The surface this nanobody covers on a DUF4830 domain-containing protein from Paenibacillaceae combines nonpolar side chains on strands, neighbouring helices and loops bearing exposed methionines, and a hydrophobic stretch near the N-terminus. All structures and binding outcomes here are computed, not measured.

Target: MKKLRTIIIPLFLIFLLGCSDEEISDNSKKEYSKAEQFITDMGYLIISNEGIVSEYLLDKKLLTEMPYIQYWSVQSVDPIDYIGKEITTSKLIVKNHPLDNEKDNTKKQTLIFLLEADDEVIGGYSFPDFDELHMGWVYTIDGKTLEELTGEAFPNWSKEWNLKYK

Starting nanobody: EVQLVESGGRLVRTGGSLRLSCAASGFISSIIAIGWFRQAPGKEREVVAAIDYVIDSAWHADSVKGRFTISRDNAKNTVYLQMNSLKPEDTAVYYCAAVVDYPDYYETEDYWGQGTQVTVSS

Here is the predicted structure of the unmutated complex.
Amino acid sequence: MKKLRTIIIPLFLIFLLGCSDEEISDNSKKEYSKAEQFITDMGYLIISNEGIVSEYLLDKKLLTEMPYIQYWSVQSVDPIDYIGKEITTSKLIVKNHPLDNEKDNTKKQTLIFLLEADDEVIGGYSFPDFDELHMGWVYTIDGKTLEELTGEAFPNWSKEWNLKYK
Amino acid sequence: EVQLVESGGRLVRTGGSLRLSCAASGFISSIIAIGWFRQAPGKEREVVAAIDYVIDSAWHADSVKGRFTISRDNAKNTVYLQMNSLKPEDTAVYYCAAVVDYPDYYETEDYWGQGTQVTVSS
Repeated sequence: MKKLRTIIIPLFLIFLLGCSDEEISDNSKKEYSKAEQFITDMGYLIISNEGIVSEYLLDKKLLTEMPYIQYWSVQSVDPIDYIGKEITTSKLIVKNHPLDNEKDNTKKQTLIFLLEADDEVIGGYSFPDFDELHMGWVYTIDGKTLEELTGEAFPNWSKEWNLKYK
Repeated sequence: EVQLVESGGRLVRTGGSLRLSCAASGFISSIIAIGWFRQAPGKEREVVAAIDYVIDSAWHADSVKGRFTISRDNAKNTVYLQMNSLKPEDTAVYYCAAVVDYPDYYETEDYWGQGTQVTVSS
């Protein structure tokens, strides 16, 4: 049986999991959430706030399991400092992001996922908002690959990660 | 190992509706995507819809867009395919498949169910 890595073909569908902010047409009087303020402070344009899409208690076991290994691999913070804490993930769609220009990103917008713990944004990750389902590792919030962030090719990074957290 | 069990395939009339289920068990924490595929007699297997678990995104093929909806229930570890406005050309064996990523091995693996027959009559 052939590998399925490249078989999954996407179509963009918006998962709306909470109160949606349909349009940001005039920012002069709008009160932003902490997540939204973090995004605008980074210089990105919010197209849509998709709300909270995940909540979990971080433990060491999760750090070596999918999909959490992807999420935590691209953070600047040390995951050890957050073990035992509840992590909340918010999903937003943005423009004015480096991944808007990624190959095959015809919508020219980017998904950003923000991690929060103890009522603060602690990090996040991003992915191009492809019109088709693309398999791949997530990027840092600002659109760098795992290899760009760590300086390690994936096989070596993966070995060191598992030694650290297994 | 991941095990996938499809259910729900049967004979339905044109214009009817049907919901397929794909229950996942085993080592499911490493699943990064689940999709529905179909294969009609004499044709190549084609992807119908998929969910990317990493970025929480769903996709549907153009041929079924607006008629079929993929969804998941994480509490039951089950992925559904809601099929509405069925046409004779939707007649096929429908398979679910999961992509599992094992970071330790730098490889992904695909797991397939055995398939469930959907037949749409006039």

Residues are numbered sequentially along each chain, not by an antibody scheme. Each candidate mutates the reference, the best binder so far.

## Candidate 1: D101Q

With D101Q in CDR3, predicted binding grows stronger. Aspartate rests against target M66; glutamine keeps that contact, reaches target W137 and hydrogen-bonds to target Q70. The longer, neutral amide seems to suit this partly nonpolar site, although binder P103 and D104 lose contacts. The mutation is carried forward.

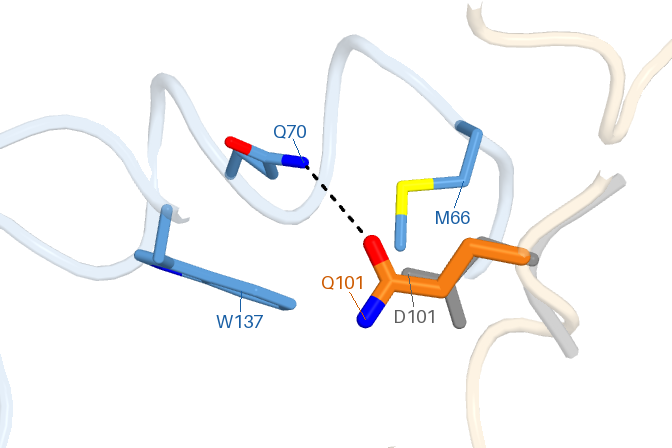
D101Q with target M66, Q70 and W137 (old side chain gray, new orange, target blue). Throughout, dashed lines are the polar contacts of just the one model drawn; some don't hold up in repeat predictions, and the text doesn't count them.

## Candidate 2: V54L

V54L in CDR2 produces predicted binding about equivalent to the reference. Like valine, leucine lies against target P67 and Q70 and has a backbone hydrogen bond to target Y71, suggesting room for another methylene but no reward. Valine stays.

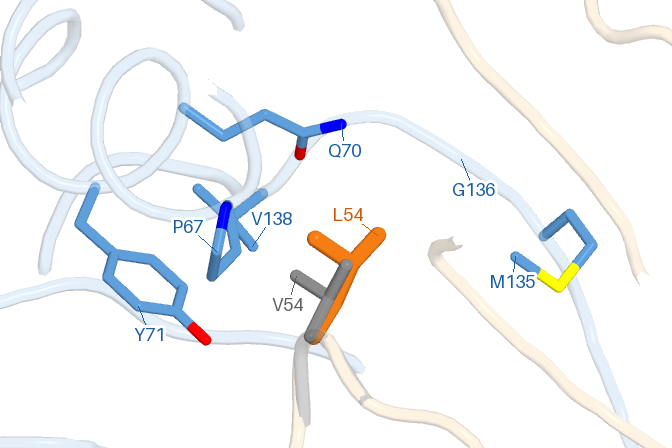
V54L with target P67, Q70 and Y71.

## Candidate 3: S29Y+S30I

In modelled binding, S29Y+S30I is a large step backward. Both CDR1 serines only graze target M66, and the variant cannot be placed reliably. Bulk may be unwelcome here, but neither mutation can be singled out.

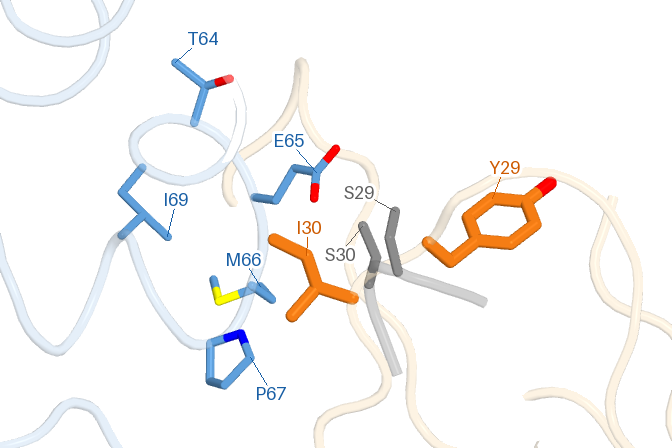
S29Y+S30I laid onto the reference pose, near target E65, M66 and P67.

## Candidate 4: V54A+E109S

Were the binder to take on V54A+E109S, a large loss of binding would be expected. No dependable pose emerges. Alanine may be too short to cover target P67 and Q70 as valine does, though E109 in CDR3, which lacks a stable target contact, could matter indirectly.

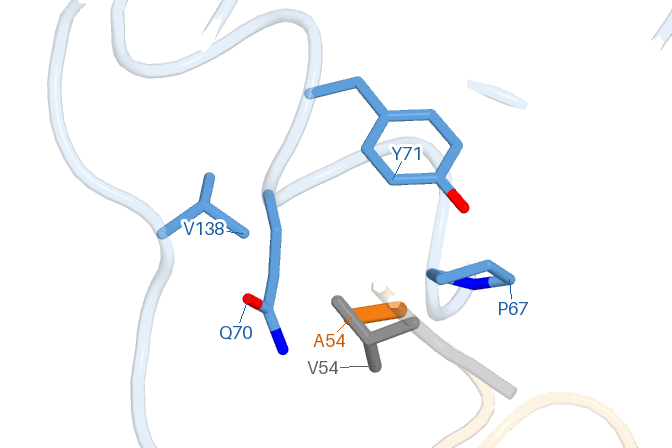
V54A with target P67, Q70 and Y71.

## Candidate 5: I55Q

The predicted change for I55Q is a steep decrease in binding. This CDR2 isoleucine nestles against target L111, F113 and F127, whereas the variant has no convincing placement. A polar amide probably gains too little from that hydrophobic cluster to repay shedding its water.

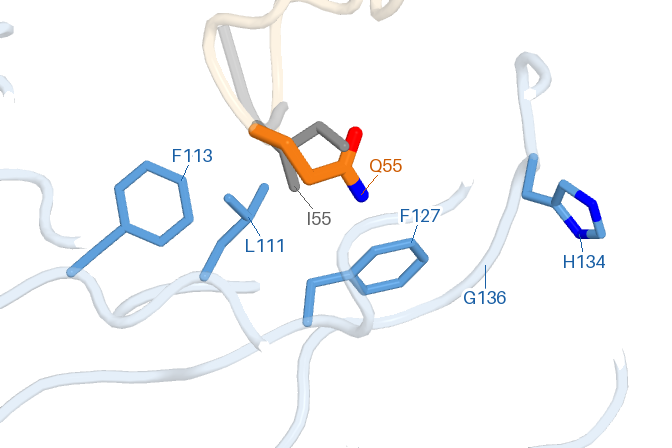
I55Q with target L111, F113 and F127.

## Candidate 6: D56F

The complex bearing D56F is predicted to be much tighter. The CDR2 aspartate scarcely reaches target K91; phenylalanine covers target V53, S54 and F113 and gains a backbone hydrogen bond to K91. As the pose shifts, binder S57 also bonds to that lysine. The ring plausibly extends the hydrophobic patch beside binder I55. This becomes the reference.

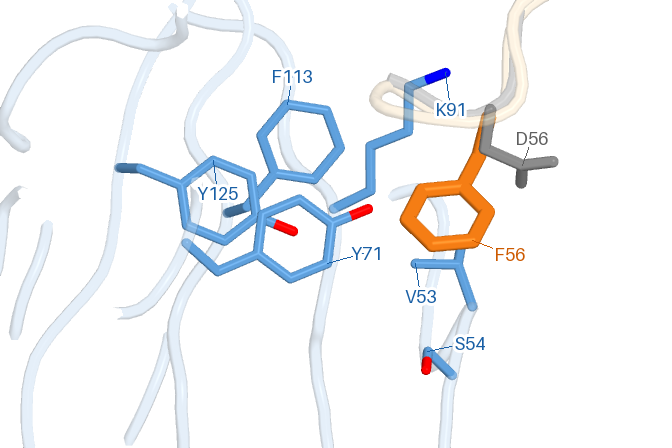
D56F with target V53, S54, K91 and F113.

## Candidate 7: Y105S

With Y105S in CDR3, predicted binding strength persists. Either side chain only brushes target F154, so the ring appears to contribute little. The reference is unchanged.

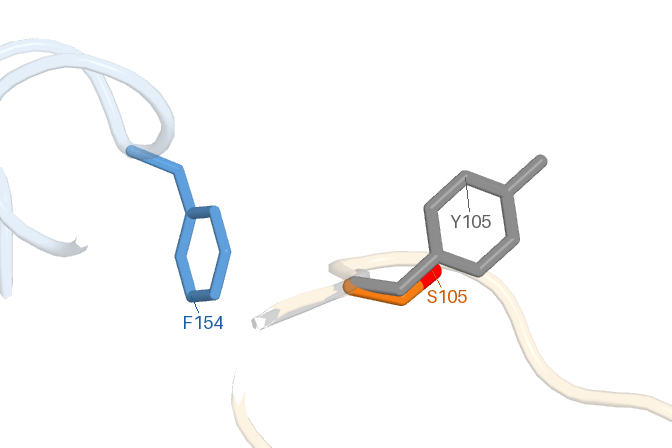
Y105S near target F154, with the old binder laid onto the new pose.

## Candidate 8: V54I+I55V

V54I+I55V produces far looser modelled binding. Binder residue 54 moves its packing from target Y71 to P67 and Q70, while residue 55 keeps its partners. Valine may fill the hydrophobic cluster less completely, but the contacts do not clearly explain so large a loss.

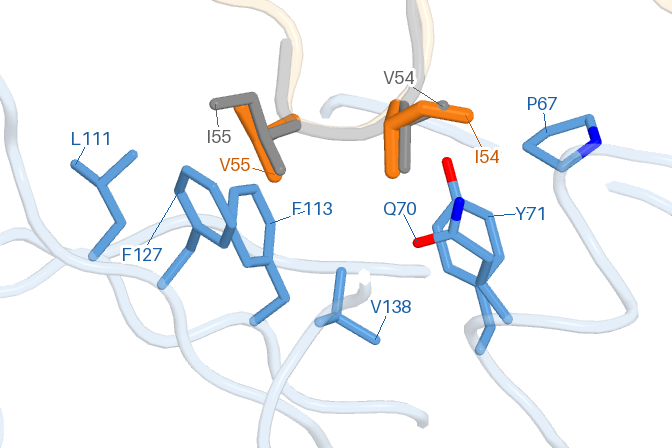
V54I+I55V with target Y71, L111, F113 and F127, the old binder laid onto the new pose.

## Candidate 9: S29W+Q101L

For predicted binding, S29W+Q101L is a major setback. Tryptophan gains packing on target E65 and a backbone hydrogen bond with target M66. Leucine still meets target M66 and W137 but cannot hydrogen-bond to Q70. That missing bond may contribute, though the two effects are not separated.

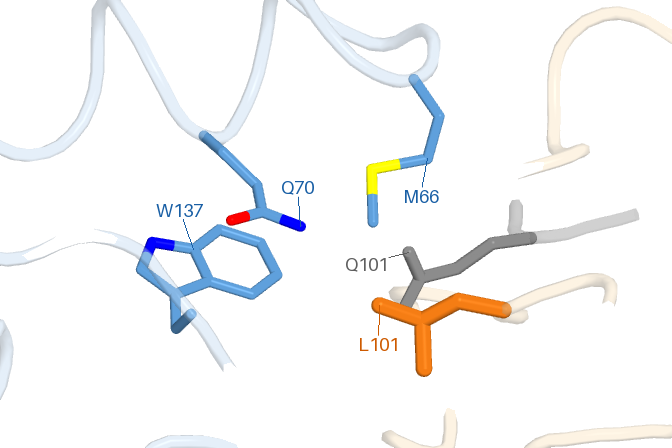
Q101L with target M66, Q70 and W137.

## Candidate 10: V99K+Y106S

Adopting V99K+Y106S in CDR3 would be expected to weaken binding greatly. Lysine largely gives up valine's contact with target M135, and serine loses tyrosine's with target W137 and F154. Binder Q101 also loses its hydrogen bond. A charge beside methionine may be costly, but either mutation could contribute.

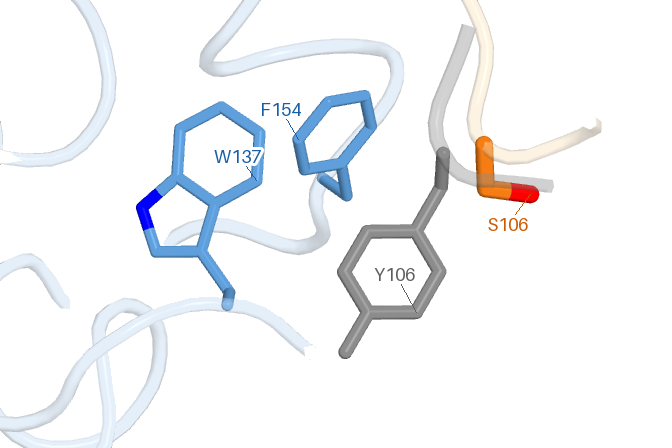
Y106S with target W137 and F154.

## Candidate 11: A33Y+F56Y

The computed effect of A33Y+F56Y is a large drop in binding. Both positions keep their partners. Binder Y33, in CDR1, adds target M135 and a hydrogen bond to the backbone of target H134, while binder Y56 bonds to target Y71. However, the pose shifts and binder Q101 loses target Q70 and W137, which may outweigh these gains.

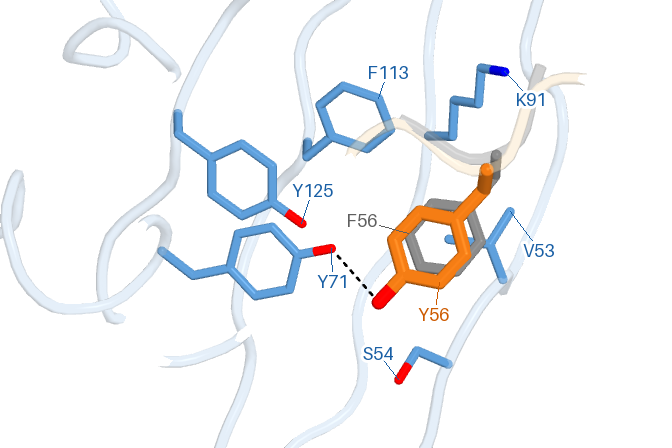
F56Y with target V53, S54, Y71 and F113.

## Candidate 12: Q101H

The complex bearing Q101H is predicted to be much looser. Histidine retains packing on target M66 and W137 but, like leucine, makes no bond to target Q70. Glutamine's reach and hydrogen-bonding geometry therefore seem to matter beyond packing alone.

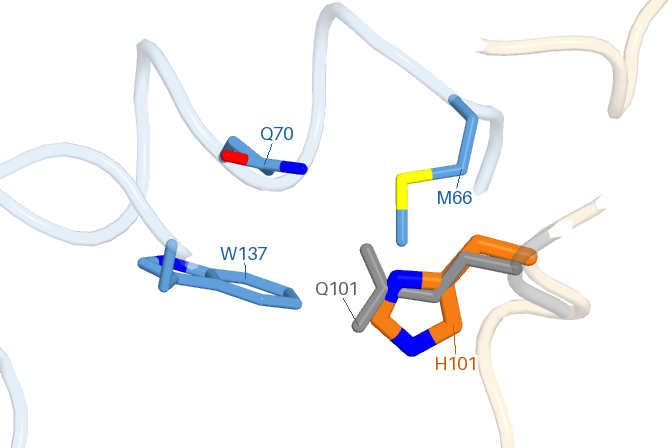
Q101H with target M66, Q70 and W137.

## Candidate 13: V54N

With V54N, predicted binding strength falls sharply. Asparagine keeps the backbone bond to target Y71 but trades packing on that residue for a hydrogen bond to target Q70. Given that leucine is tolerated, the site appears to prefer nonpolar contact.

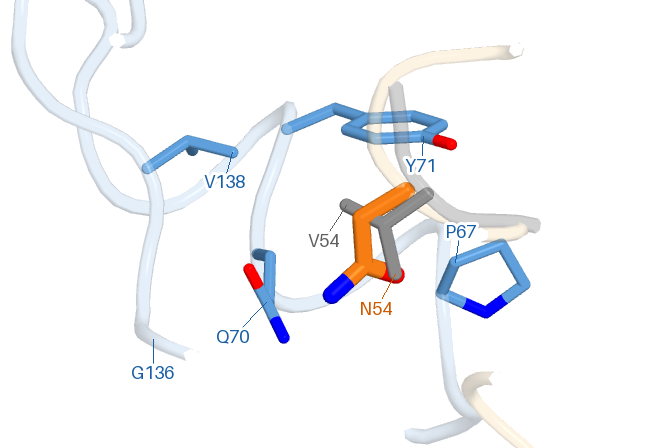
V54N with target P67, Q70 and Y71.

## Candidate 14: F56G

F56G produces much weaker computed binding than the reference. Contacts with target V53, S54, F113 and K91 vanish, and neighbouring binder I55 loses target K91 and L111. Removing the ring and freeing the backbone probably unsettles this part of CDR2.

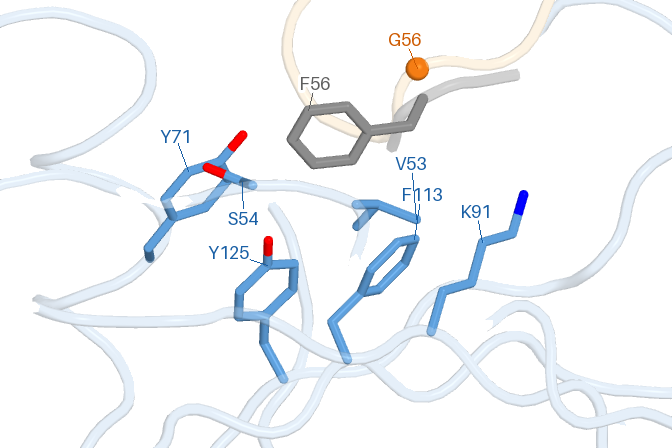
F56G with target V53, S54, K91 and F113.

## Candidate 15: S29G

In predicted binding, S29G is a step backward. Serine and glycine both merely skim target M66, so direct contacts do not explain the loss. A more flexible CDR1 is one possibility.

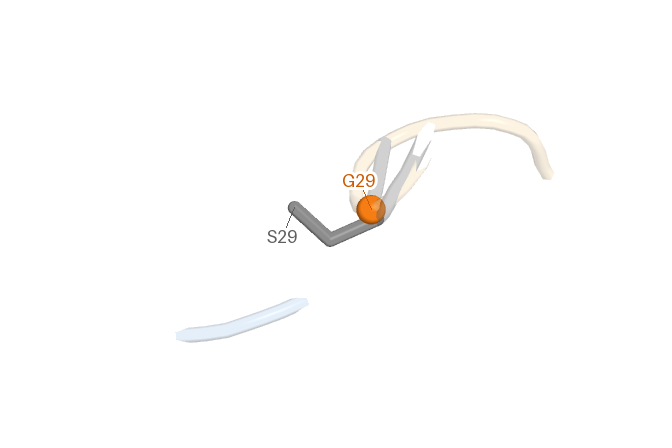
S29G, with no target residue close enough to draw.

## Candidate 16: I32V+Y53F

Were the binder to take on I32V+Y53F, improved binding would be expected. In CDR1, valine keeps isoleucine's contact with target M135 but not M66. In CDR2, either ring hardly touches target Y71. These contacts neither explain the gain nor assign it to one mutation. Both are carried forward.

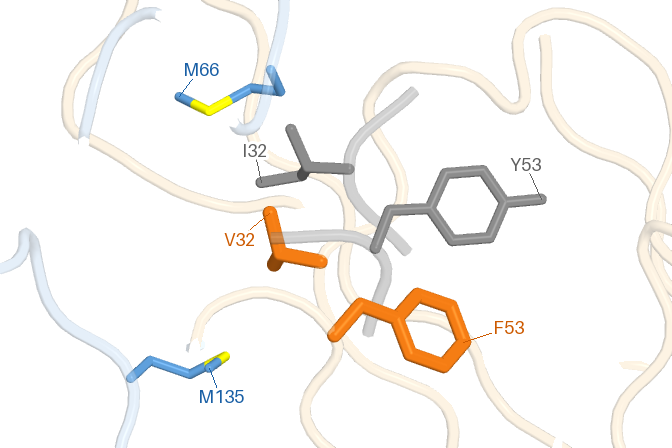
I32V+Y53F with target M66 and M135.

## Candidate 17: Y106G

The predicted change in binding for Y106G is negligible. Packing on target F154 mostly disappears, but in the shifted pose binder D104 gains hydrogen bonds to target S158 and N162 and a salt bridge with target K166, perhaps compensating. Tyrosine stays.

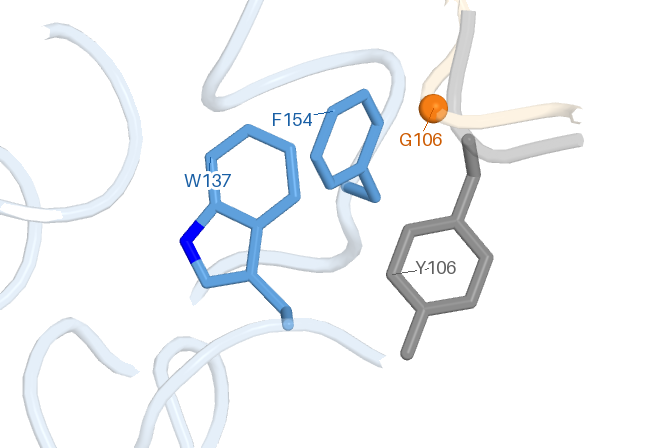
Y106G with target W137 and F154.

## Candidate 18: W59H+Y106A

The complex bearing W59H+Y106A is predicted to be about as tight as the reference. In CDR2, histidine loses target I9 and L11 but stays against target D131, E132 and L133, its hydrogen bond moving from the backbone of target F130 to that of D131. Alanine still meets target F154. The smaller pair seems sufficient, but is not adopted.

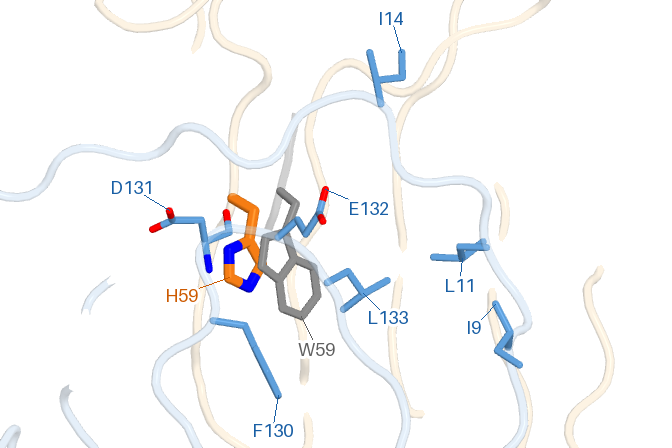
W59H with target I9, L11 and F130 through L133.

## The resulting design

The best design overall is candidate 16, carrying I32V+Y53F+D56F+D101Q, with predicted binding far stronger than at the start.

Final nanobody: EVQLVESGGRLVRTGGSLRLSCAASGFISSIVAIGWFRQAPGKEREVVAAIDFVIFSAWHADSVKGRFTISRDNAKNTVYLQMNSLKPEDTAVYYCAAVVQYPDYYETEDYWGQGTQVTVSS

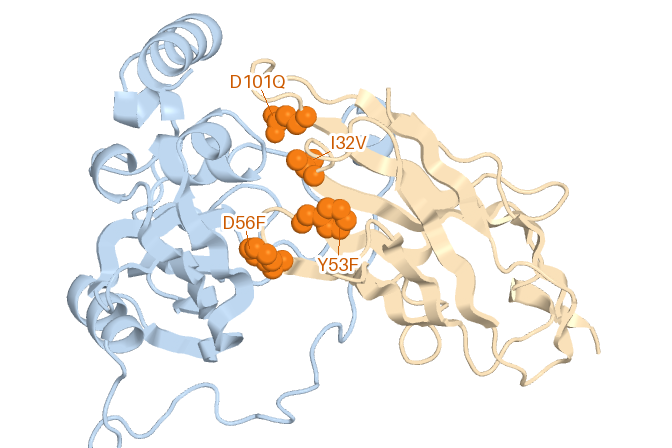
The final complex, target pale blue and binder pale orange, with side chains that differ from the start as orange spheres.

## What the target wants

The predictions favor a hydrophobic run in CDR2: valine or leucine at binder position 54, isoleucine at 55 against target L111, F113 and F127, and phenylalanine at 56 over target V53, S54 and F113. Backbone hydrogen bonds to target Y71 and K91 accompany this packing. In CDR3 they favor glutamine at 101, which lies against target M66 and W137 while bonding to Q70. Binder V32 and F53 are favored as a pair, and binder positions 59, 105 and 106 accept smaller residues in the combinations tried.

On the binder, the predictions disfavor polar amides at 54 or 55, aspartate or glycine at 56, glycine at 29, and replacements at 101 that forfeit the bond to target Q70. Added bulk in CDR1 and lysine at 99 are also suspect, though seen only in paired mutations.